The target is a bacterial carboxymuconolactone decarboxylase family protein.

Target sequence: MVPLPEPYRRFQEEYAQVWRAYDALGSAAHGAGPLDERSRALVKLGIAIGAQHEGAVHSHVRKALDAGVSKDEIRHAALLAVTTLGFPAMMAALTWVEDMLK

Starting nanobody, numbered sequentially along the chain: EVQLVESGGGLVQPGGSLRLSCAASGFTFGDGDIIGWVRRAPGKGEELVARLLISSGSTSYADSVKGRFTISADISKNTAYLQMNSLRVEDTAVYYCARDSLYYDFYDGDFAYWGQGTLVTVSS

All structures and binding effects described here are computed estimates and would need confirming by experiment.

## Mutant 1: R51W and Y104A

The starting design is the first incumbent, the best design so far. R51W replaces a CDR2 arginine that forms a salt bridge with target D66. Y104A truncates a CDR3 tyrosine that lies against target W19 and D23, hydrogen-bonds to D23, and makes backbone hydrogen bonds to H60 and K63.

The mutant is predicted to underperform the incumbent and is dropped. It cannot be placed reliably on the target. Losing the charge pair or the aromatic surface could be responsible, but the two effects are not separated.

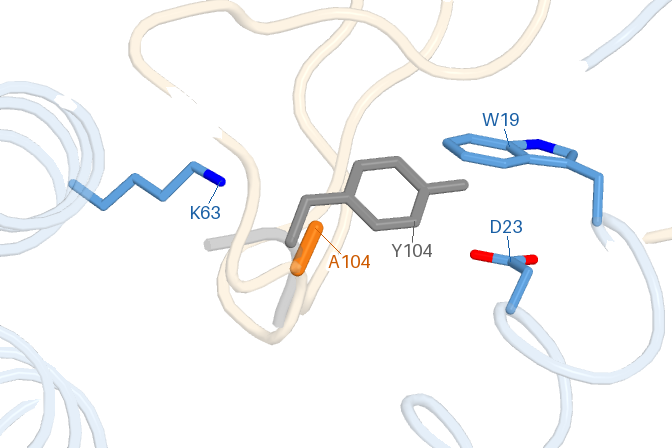
Y104A is shown with target W19, D23 and K63, with the old side chain in gray, the new one in orange and target residues in blue. Only one of the repeated predictions is pictured each time, with dashes for its possible hydrogen bonds; the text goes by what most predictions agree on, which may be fewer bonds.

## Mutant 2: D31M and D108V

These edits exchange two aspartates for hydrophobic residues. D31, in CDR1, forms a salt bridge with target R40, while D108, in CDR3, rests on target G55 and H58 and hydrogen-bonds to the histidine.

Per the model, the pair probably lowers affinity, and the incumbent stays. No dependable bound structure emerges. Neither new side chain can reproduce the polar interactions of a carboxylate, which may explain the decline without showing which site matters.

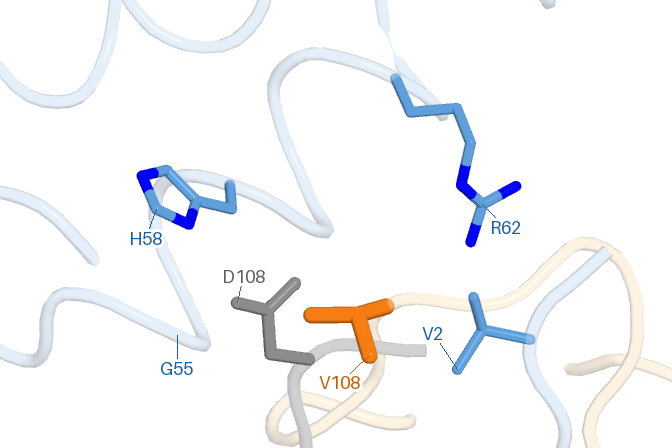
D108V is shown among target V2, G55, H58 and R62.

## Mutant 3: S55K and Y113N

S55K lengthens a CDR2 residue that hydrogen-bonds to target E37. Y113N removes a CDR3 ring that contacts target Q12 and W19 and hydrogen-bonds to the latter.

Together the edits appear inconsequential for predicted binding, and neither is kept. K55 lies near the like charge of target R40, and N113 only grazes Q12 and W19. Binder G109 loses its backbone hydrogen bond to target R62, while binder L53 and L102 gain packing against target D66 and E37, respectively. These gains may offset the losses.

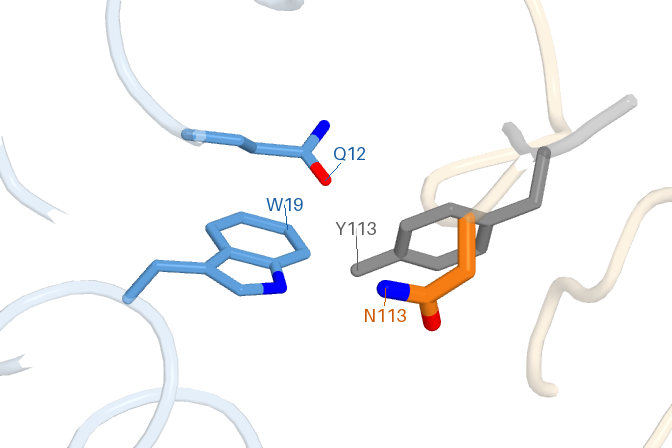
Y113N is shown beside target Q12 and W19.

## Mutant 4: D31L

D31L puts leucine in place of the CDR1 aspartate paired with target R40.

The mutant is predicted to roughly match the incumbent, which stays. L31 merely brushes target H30, and binder S56 loses its hydrogen bond to target E37, while CDR3 gains contacts with target L4, A56 and S59. The R40 salt bridge therefore seems dispensable, which casts suspicion on D108V in mutant 2, although methionine and leucine need not behave alike.

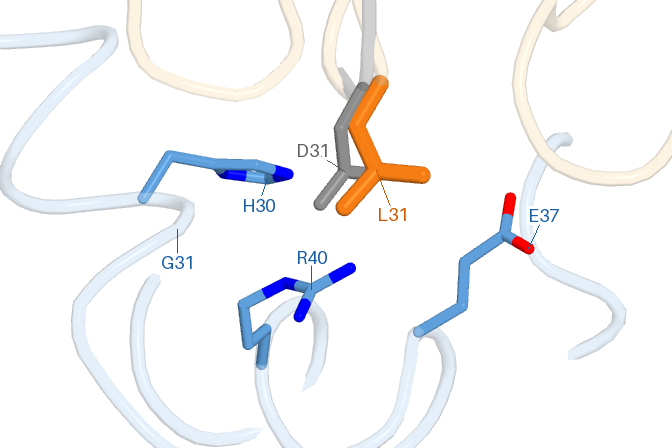
D31L is shown with target H30, G31, E37 and R40.

## Mutant 5: Y107M

Y107M substitutes a flexible hydrophobic chain for a CDR3 ring that covers target L4, P5 and Y8.

Per the model, the edit probably leaves affinity about the same, and it is not retained. M107 keeps only the contact with Y8. This patch near the target's N-terminus seems to accept more than one shape of nonpolar side chain and to have little need of the tyrosine hydroxyl.

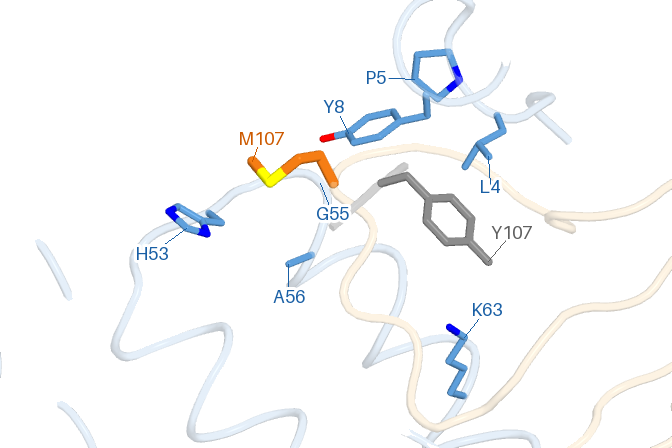
Y107M is shown with nearby target residues, including L4, P5 and Y8.

## Mutant 6: D100Y, L102N and D108N

All three edits fall in CDR3. D100 forms a salt bridge with target K63, L102 sits against target H30 and K63, and D108 contacts target G55 and hydrogen-bonds to H58.

The combination appears detrimental to predicted binding and is discarded. Its position on the target is too uncertain for contacts to be read. Removing two negative charges near a helix bearing target R62 and K63 is a plausible cost, but no single edit can be blamed.

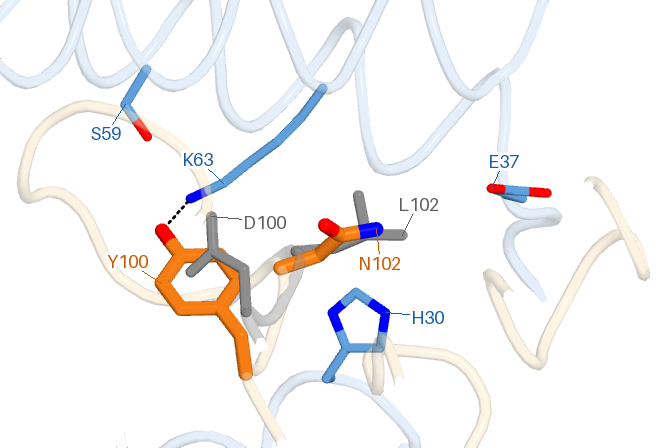
L102N and D100Y are shown with target H30, E37, S59 and K63.

## Mutant 7: S56H

S56H introduces an imidazole ring in CDR2, where serine hydrogen-bonds to target E37.

In the predictions the mutant stands about level with the incumbent and does not replace it. H56 leans on target A67 and hydrogen-bonds to its backbone. Binder L53 and W114 also gain packing against target D66 and P3, respectively. One polar contact has apparently been traded for another of similar worth.

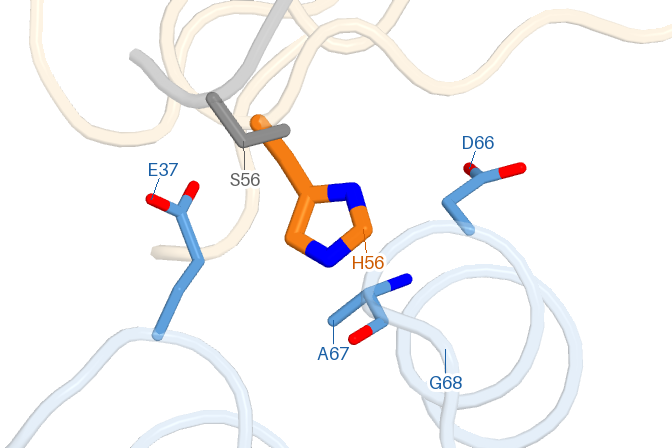
S56H is shown near target E37, D66, A67 and G68.

## Mutant 8: S101V

S101V alters a CDR3 residue that engages target K63 through a backbone hydrogen bond.

Per the model, the edit probably boosts affinity, and this mutant becomes the incumbent. V101 keeps the backbone bond and adds no contact of its own. Elsewhere, binder D105 and W114 gain packing against target A56 and P3, while binder R99 loses its salt bridge to target D23 and binder Y113 its hydrogen bond to target W19. These contacts do not clearly explain the gain. One possibility is that β-branched valine restricts the loop to a favorable shape.

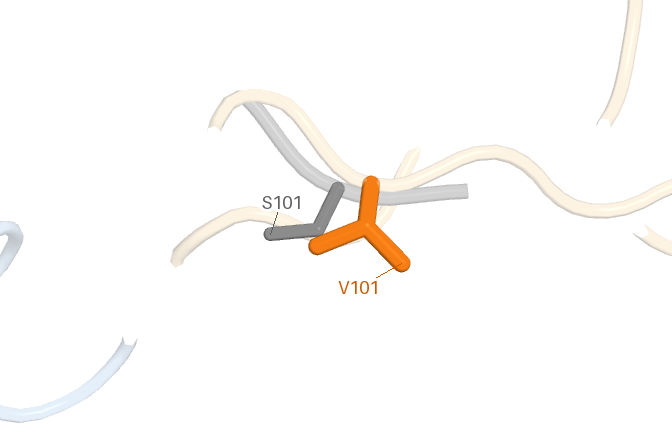
S101V is shown alone, as no target residue is close enough to be drawn.

## Mutant 9: Y107F and D110W

Y107F removes the hydroxyl from a CDR3 ring that now rests on target L4 and P5. D110W enlarges a residue in the same loop whose backbone hydrogen-bonds to that of target V2.

The pair appears beneficial to predicted binding, and both edits join S101V in the incumbent. F107 reaches target Y8 as well as L4 and P5, while W110 gives up the V2 bond and lies against target R62. Binder I34 and R51 gain packing on target K63 and R62, though some packing on target M1 and D66 is lost. Better nonpolar contact may underlie the improvement, but neither edit can be credited alone.

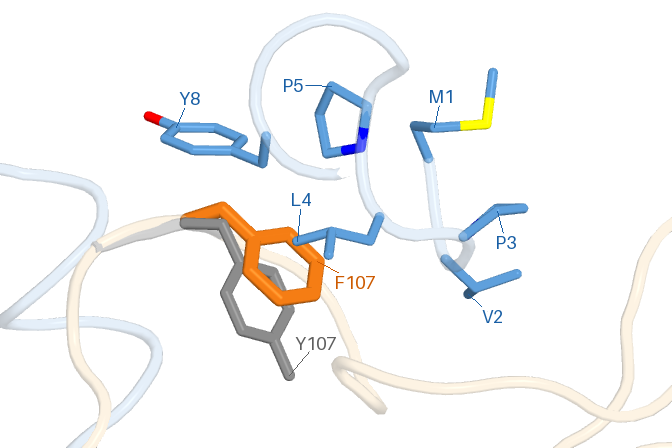
Y107F is shown with target M1, V2, P3, L4, P5 and Y8.

## Mutant 10: D105L

D105L makes a CDR3 aspartate hydrophobic. D105 lies against target H60 in the incumbent, and in the starting design it also forms a salt bridge with target K44.

The mutant is predicted to underperform the incumbent by a wide margin and is rejected. L105 contacts target A56 instead of H60. Hydrogen bonds from binder D31 to target H30 and from binder Y103 to the target D23 backbone also disappear. The site probably favors a small, negatively charged group near K44 and H60, a role leucine cannot fill.

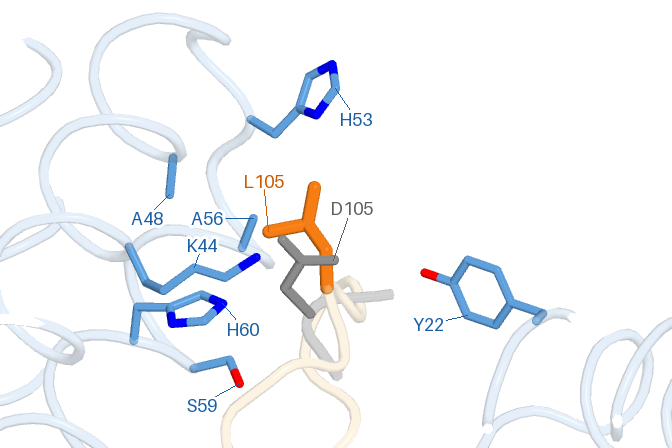
D105L is shown among target residues including K44, A56, S59 and H60.

## Mutant 11: L102Q

L102Q places an amide at the CDR3 position where leucine touches target H30 and K63.

Per the model, the edit probably raises affinity, and it is carried into a new incumbent. Q102 still lies against target H30 and now hydrogen-bonds to both H30 and E37. Glutamine seems to suit this polar surface because its methylene groups preserve some packing while its amide reaches partners to which leucine cannot bond.

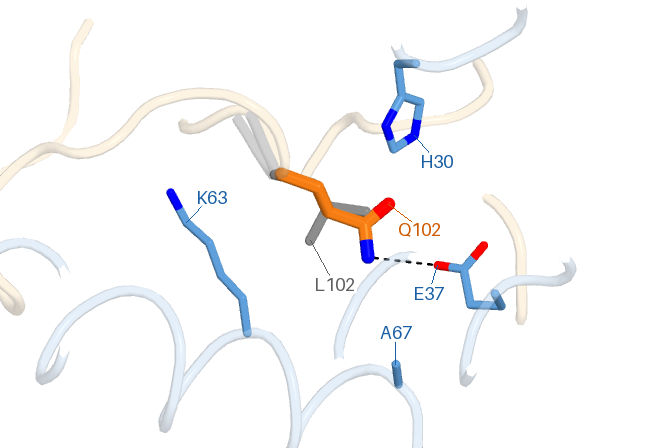
L102Q is shown with target H30, E37, K63 and A67.

## Mutant 12: Y104F

Y104F deletes the hydroxyl of a CDR3 tyrosine that nestles against target W19, Y22 and D23, hydrogen-bonds to D23 and makes a backbone bond to K63.

The edit appears inconsequential for predicted binding, so the incumbent is unchanged. F104 preserves the packing and the backbone bond. Target D23 loses its bond to the hydroxyl and its backbone bond to binder Y103, but gains binder R99 and Y113 as partners. The hydroxyl seems expendable, perhaps because other groups can satisfy D23.

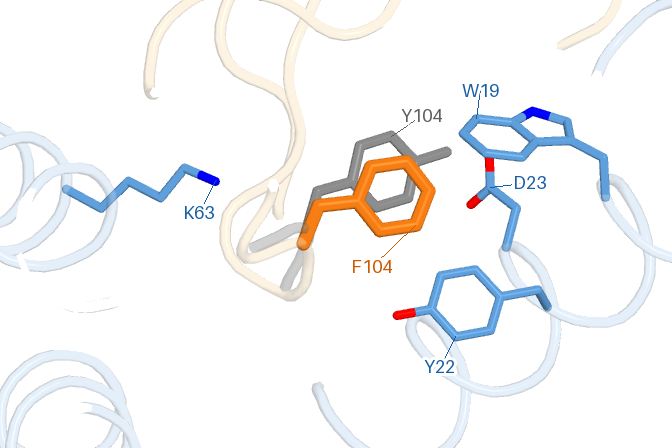
Y104F is shown with target W19, Y22, D23 and K63.

## Mutant 13: R51K, V101Y and Y103L

In CDR2, R51 forms a salt bridge with target D66 and lies against the like-charged R62. In CDR3, V101 makes its backbone bond to target K63, and Y103 stretches across target D23, G26, S27 and H30, hydrogen-bonding to the side chain and backbone of D23.

With all three replaced, the mutant is predicted to fall far below the incumbent and is abandoned. No trustworthy binding arrangement is found. Leucine may fit poorly where a flat ring covers the helix at target G26, although the bulk of Y101 or the shorter reach of K51 could also contribute.

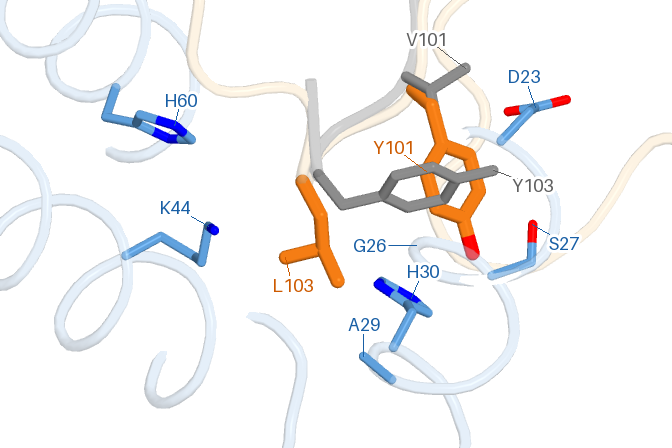
Y103L and V101Y are shown with target residues including D23, G26, S27 and H30.

## Mutant 14: Q102Y and Y104L

Q102Y replaces the CDR3 glutamine bonded to target H30 and E37. Y104L replaces the ring that contacts target W19, Y22 and D23.

Per the model, the pair probably lowers affinity sharply, and neither edit is kept. Y102 touches target H30, K63 and A67 and bonds to the backbone of the last two, but the hydrogen bonds to H30 and E37 are gone. L104 keeps the same packing partners and the backbone bond to target K63. The lost glutamine bonds, a poorer fit of leucine beside the target's aromatic residues, or both may outweigh the new contacts.

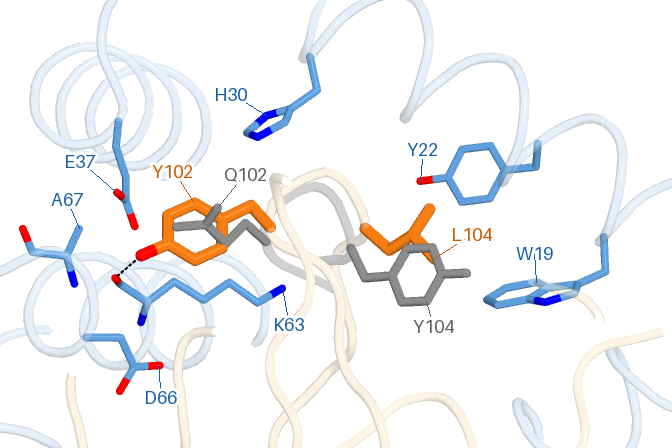
Q102Y and Y104L are shown with target residues including W19, Y22, H30, E37 and A67.

## Mutant 15: Q102Y and Y103L

Q102Y again replaces the partner of target H30 and E37, this time while Y103L removes the neighboring ring from target D23, G26, S27 and H30.

The combination appears strongly detrimental to predicted binding, and the incumbent stands. The modelled complex is too uncertain to interpret. Each edit has now occurred in two severely weakened predictions, which suggests that binder Q102 and Y103 are valuable, though neither edit is tested alone.

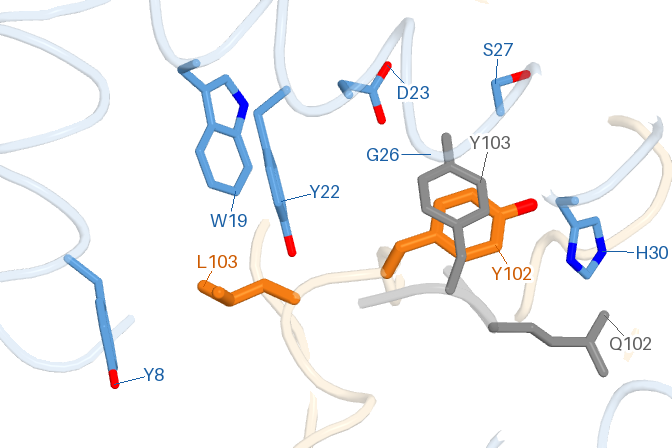
Y103L and Q102Y are laid onto the earlier design's pose, beside target residues including D23, G26, S27 and H30.

## Mutant 16: Y104F, W110D and A112P

Within CDR3, Y104F removes the hydroxyl bonded to target D23, and W110D restores aspartate where tryptophan now touches target Y8. A112P changes a residue that makes a backbone hydrogen bond to target Q12.

The mutant is predicted to outperform the incumbent and replaces it. F104 retains its packing and backbone bond, D110 forms a salt bridge with target R62, and P112 exchanges the Q12 bond for contact with target L4. Binder R99 regains its salt bridge to target D23. Because Y104F alone changes little, the gain may come from the charge pair at D110, from proline stiffening the loop, or from the edits acting together.

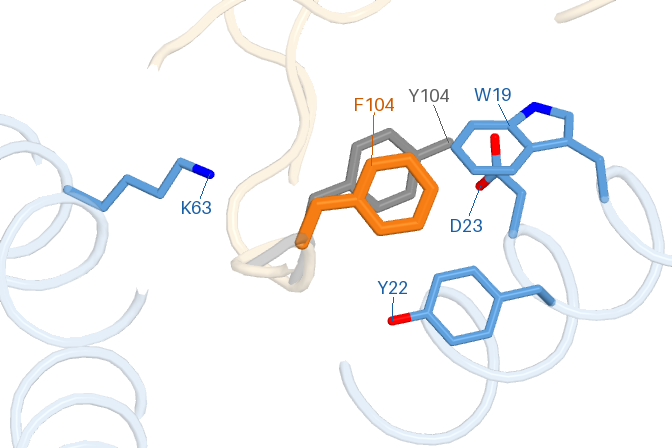
Y104F is shown in this mutant beside target W19, Y22, D23 and K63.

## The final design

Mutant 16 is the best design overall, with a confidently modelled interface and a predicted standing far above the start. It carries S101V, L102Q, Y104F, Y107F and A112P, with position 110 back at its original aspartate.

Final sequence: EVQLVESGGGLVQPGGSLRLSCAASGFTFGDGDIIGWVRRAPGKGEELVARLLISSGSTSYADSVKGRFTISADISKNTAYLQMNSLRVEDTAVYYCARDVQYFDFFDGDFPYWGQGTLVTVSS

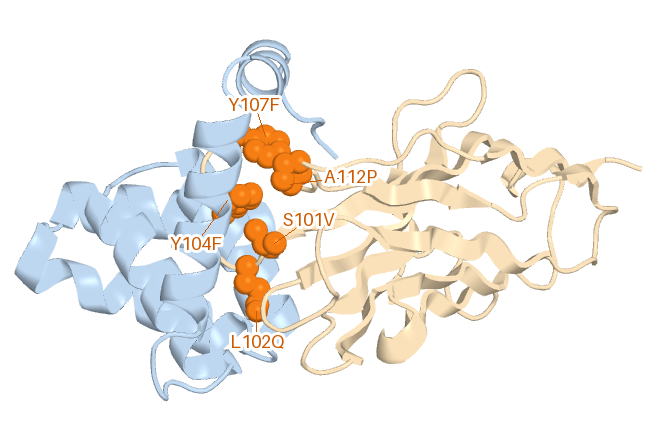
The whole final complex is shown with the target in pale blue, the binder in pale orange and side chains that differ from the start as orange spheres.

## What the target asks of a binder

The predictions favor an interface carried by CDR3, with aromatic rings covering the target's N-terminal region. Binder Y103 lies over target G26 and bonds to D23, while phenylalanine or tyrosine at binder position 104 meets target W19 and Y22. Binder F106 and F107 cover target L4 and Y8, although methionine is tolerated at 107.

Around these rings, the favored side chains are polar. Glutamine at 102 bridges target H30 and E37, and aspartates at 100, 105, 108 and 110 face target K63, H60, H58 and R62, respectively. Single edits support Q102 and D105 directly, whereas the evidence for the other aspartates comes from combinations. Valine at 101 is also favored, possibly for its effect on loop shape, and proline at 112 may act similarly.

The clearest edit to avoid is leucine at 105. The predictions also disfavor combinations that remove the ring at 103 or 104, put tyrosine at 102, neutralize D100 or D108, or replace R51. Binder positions 31, 55, 56 and 113 appear more permissive, since edits there can leave predicted binding about the same.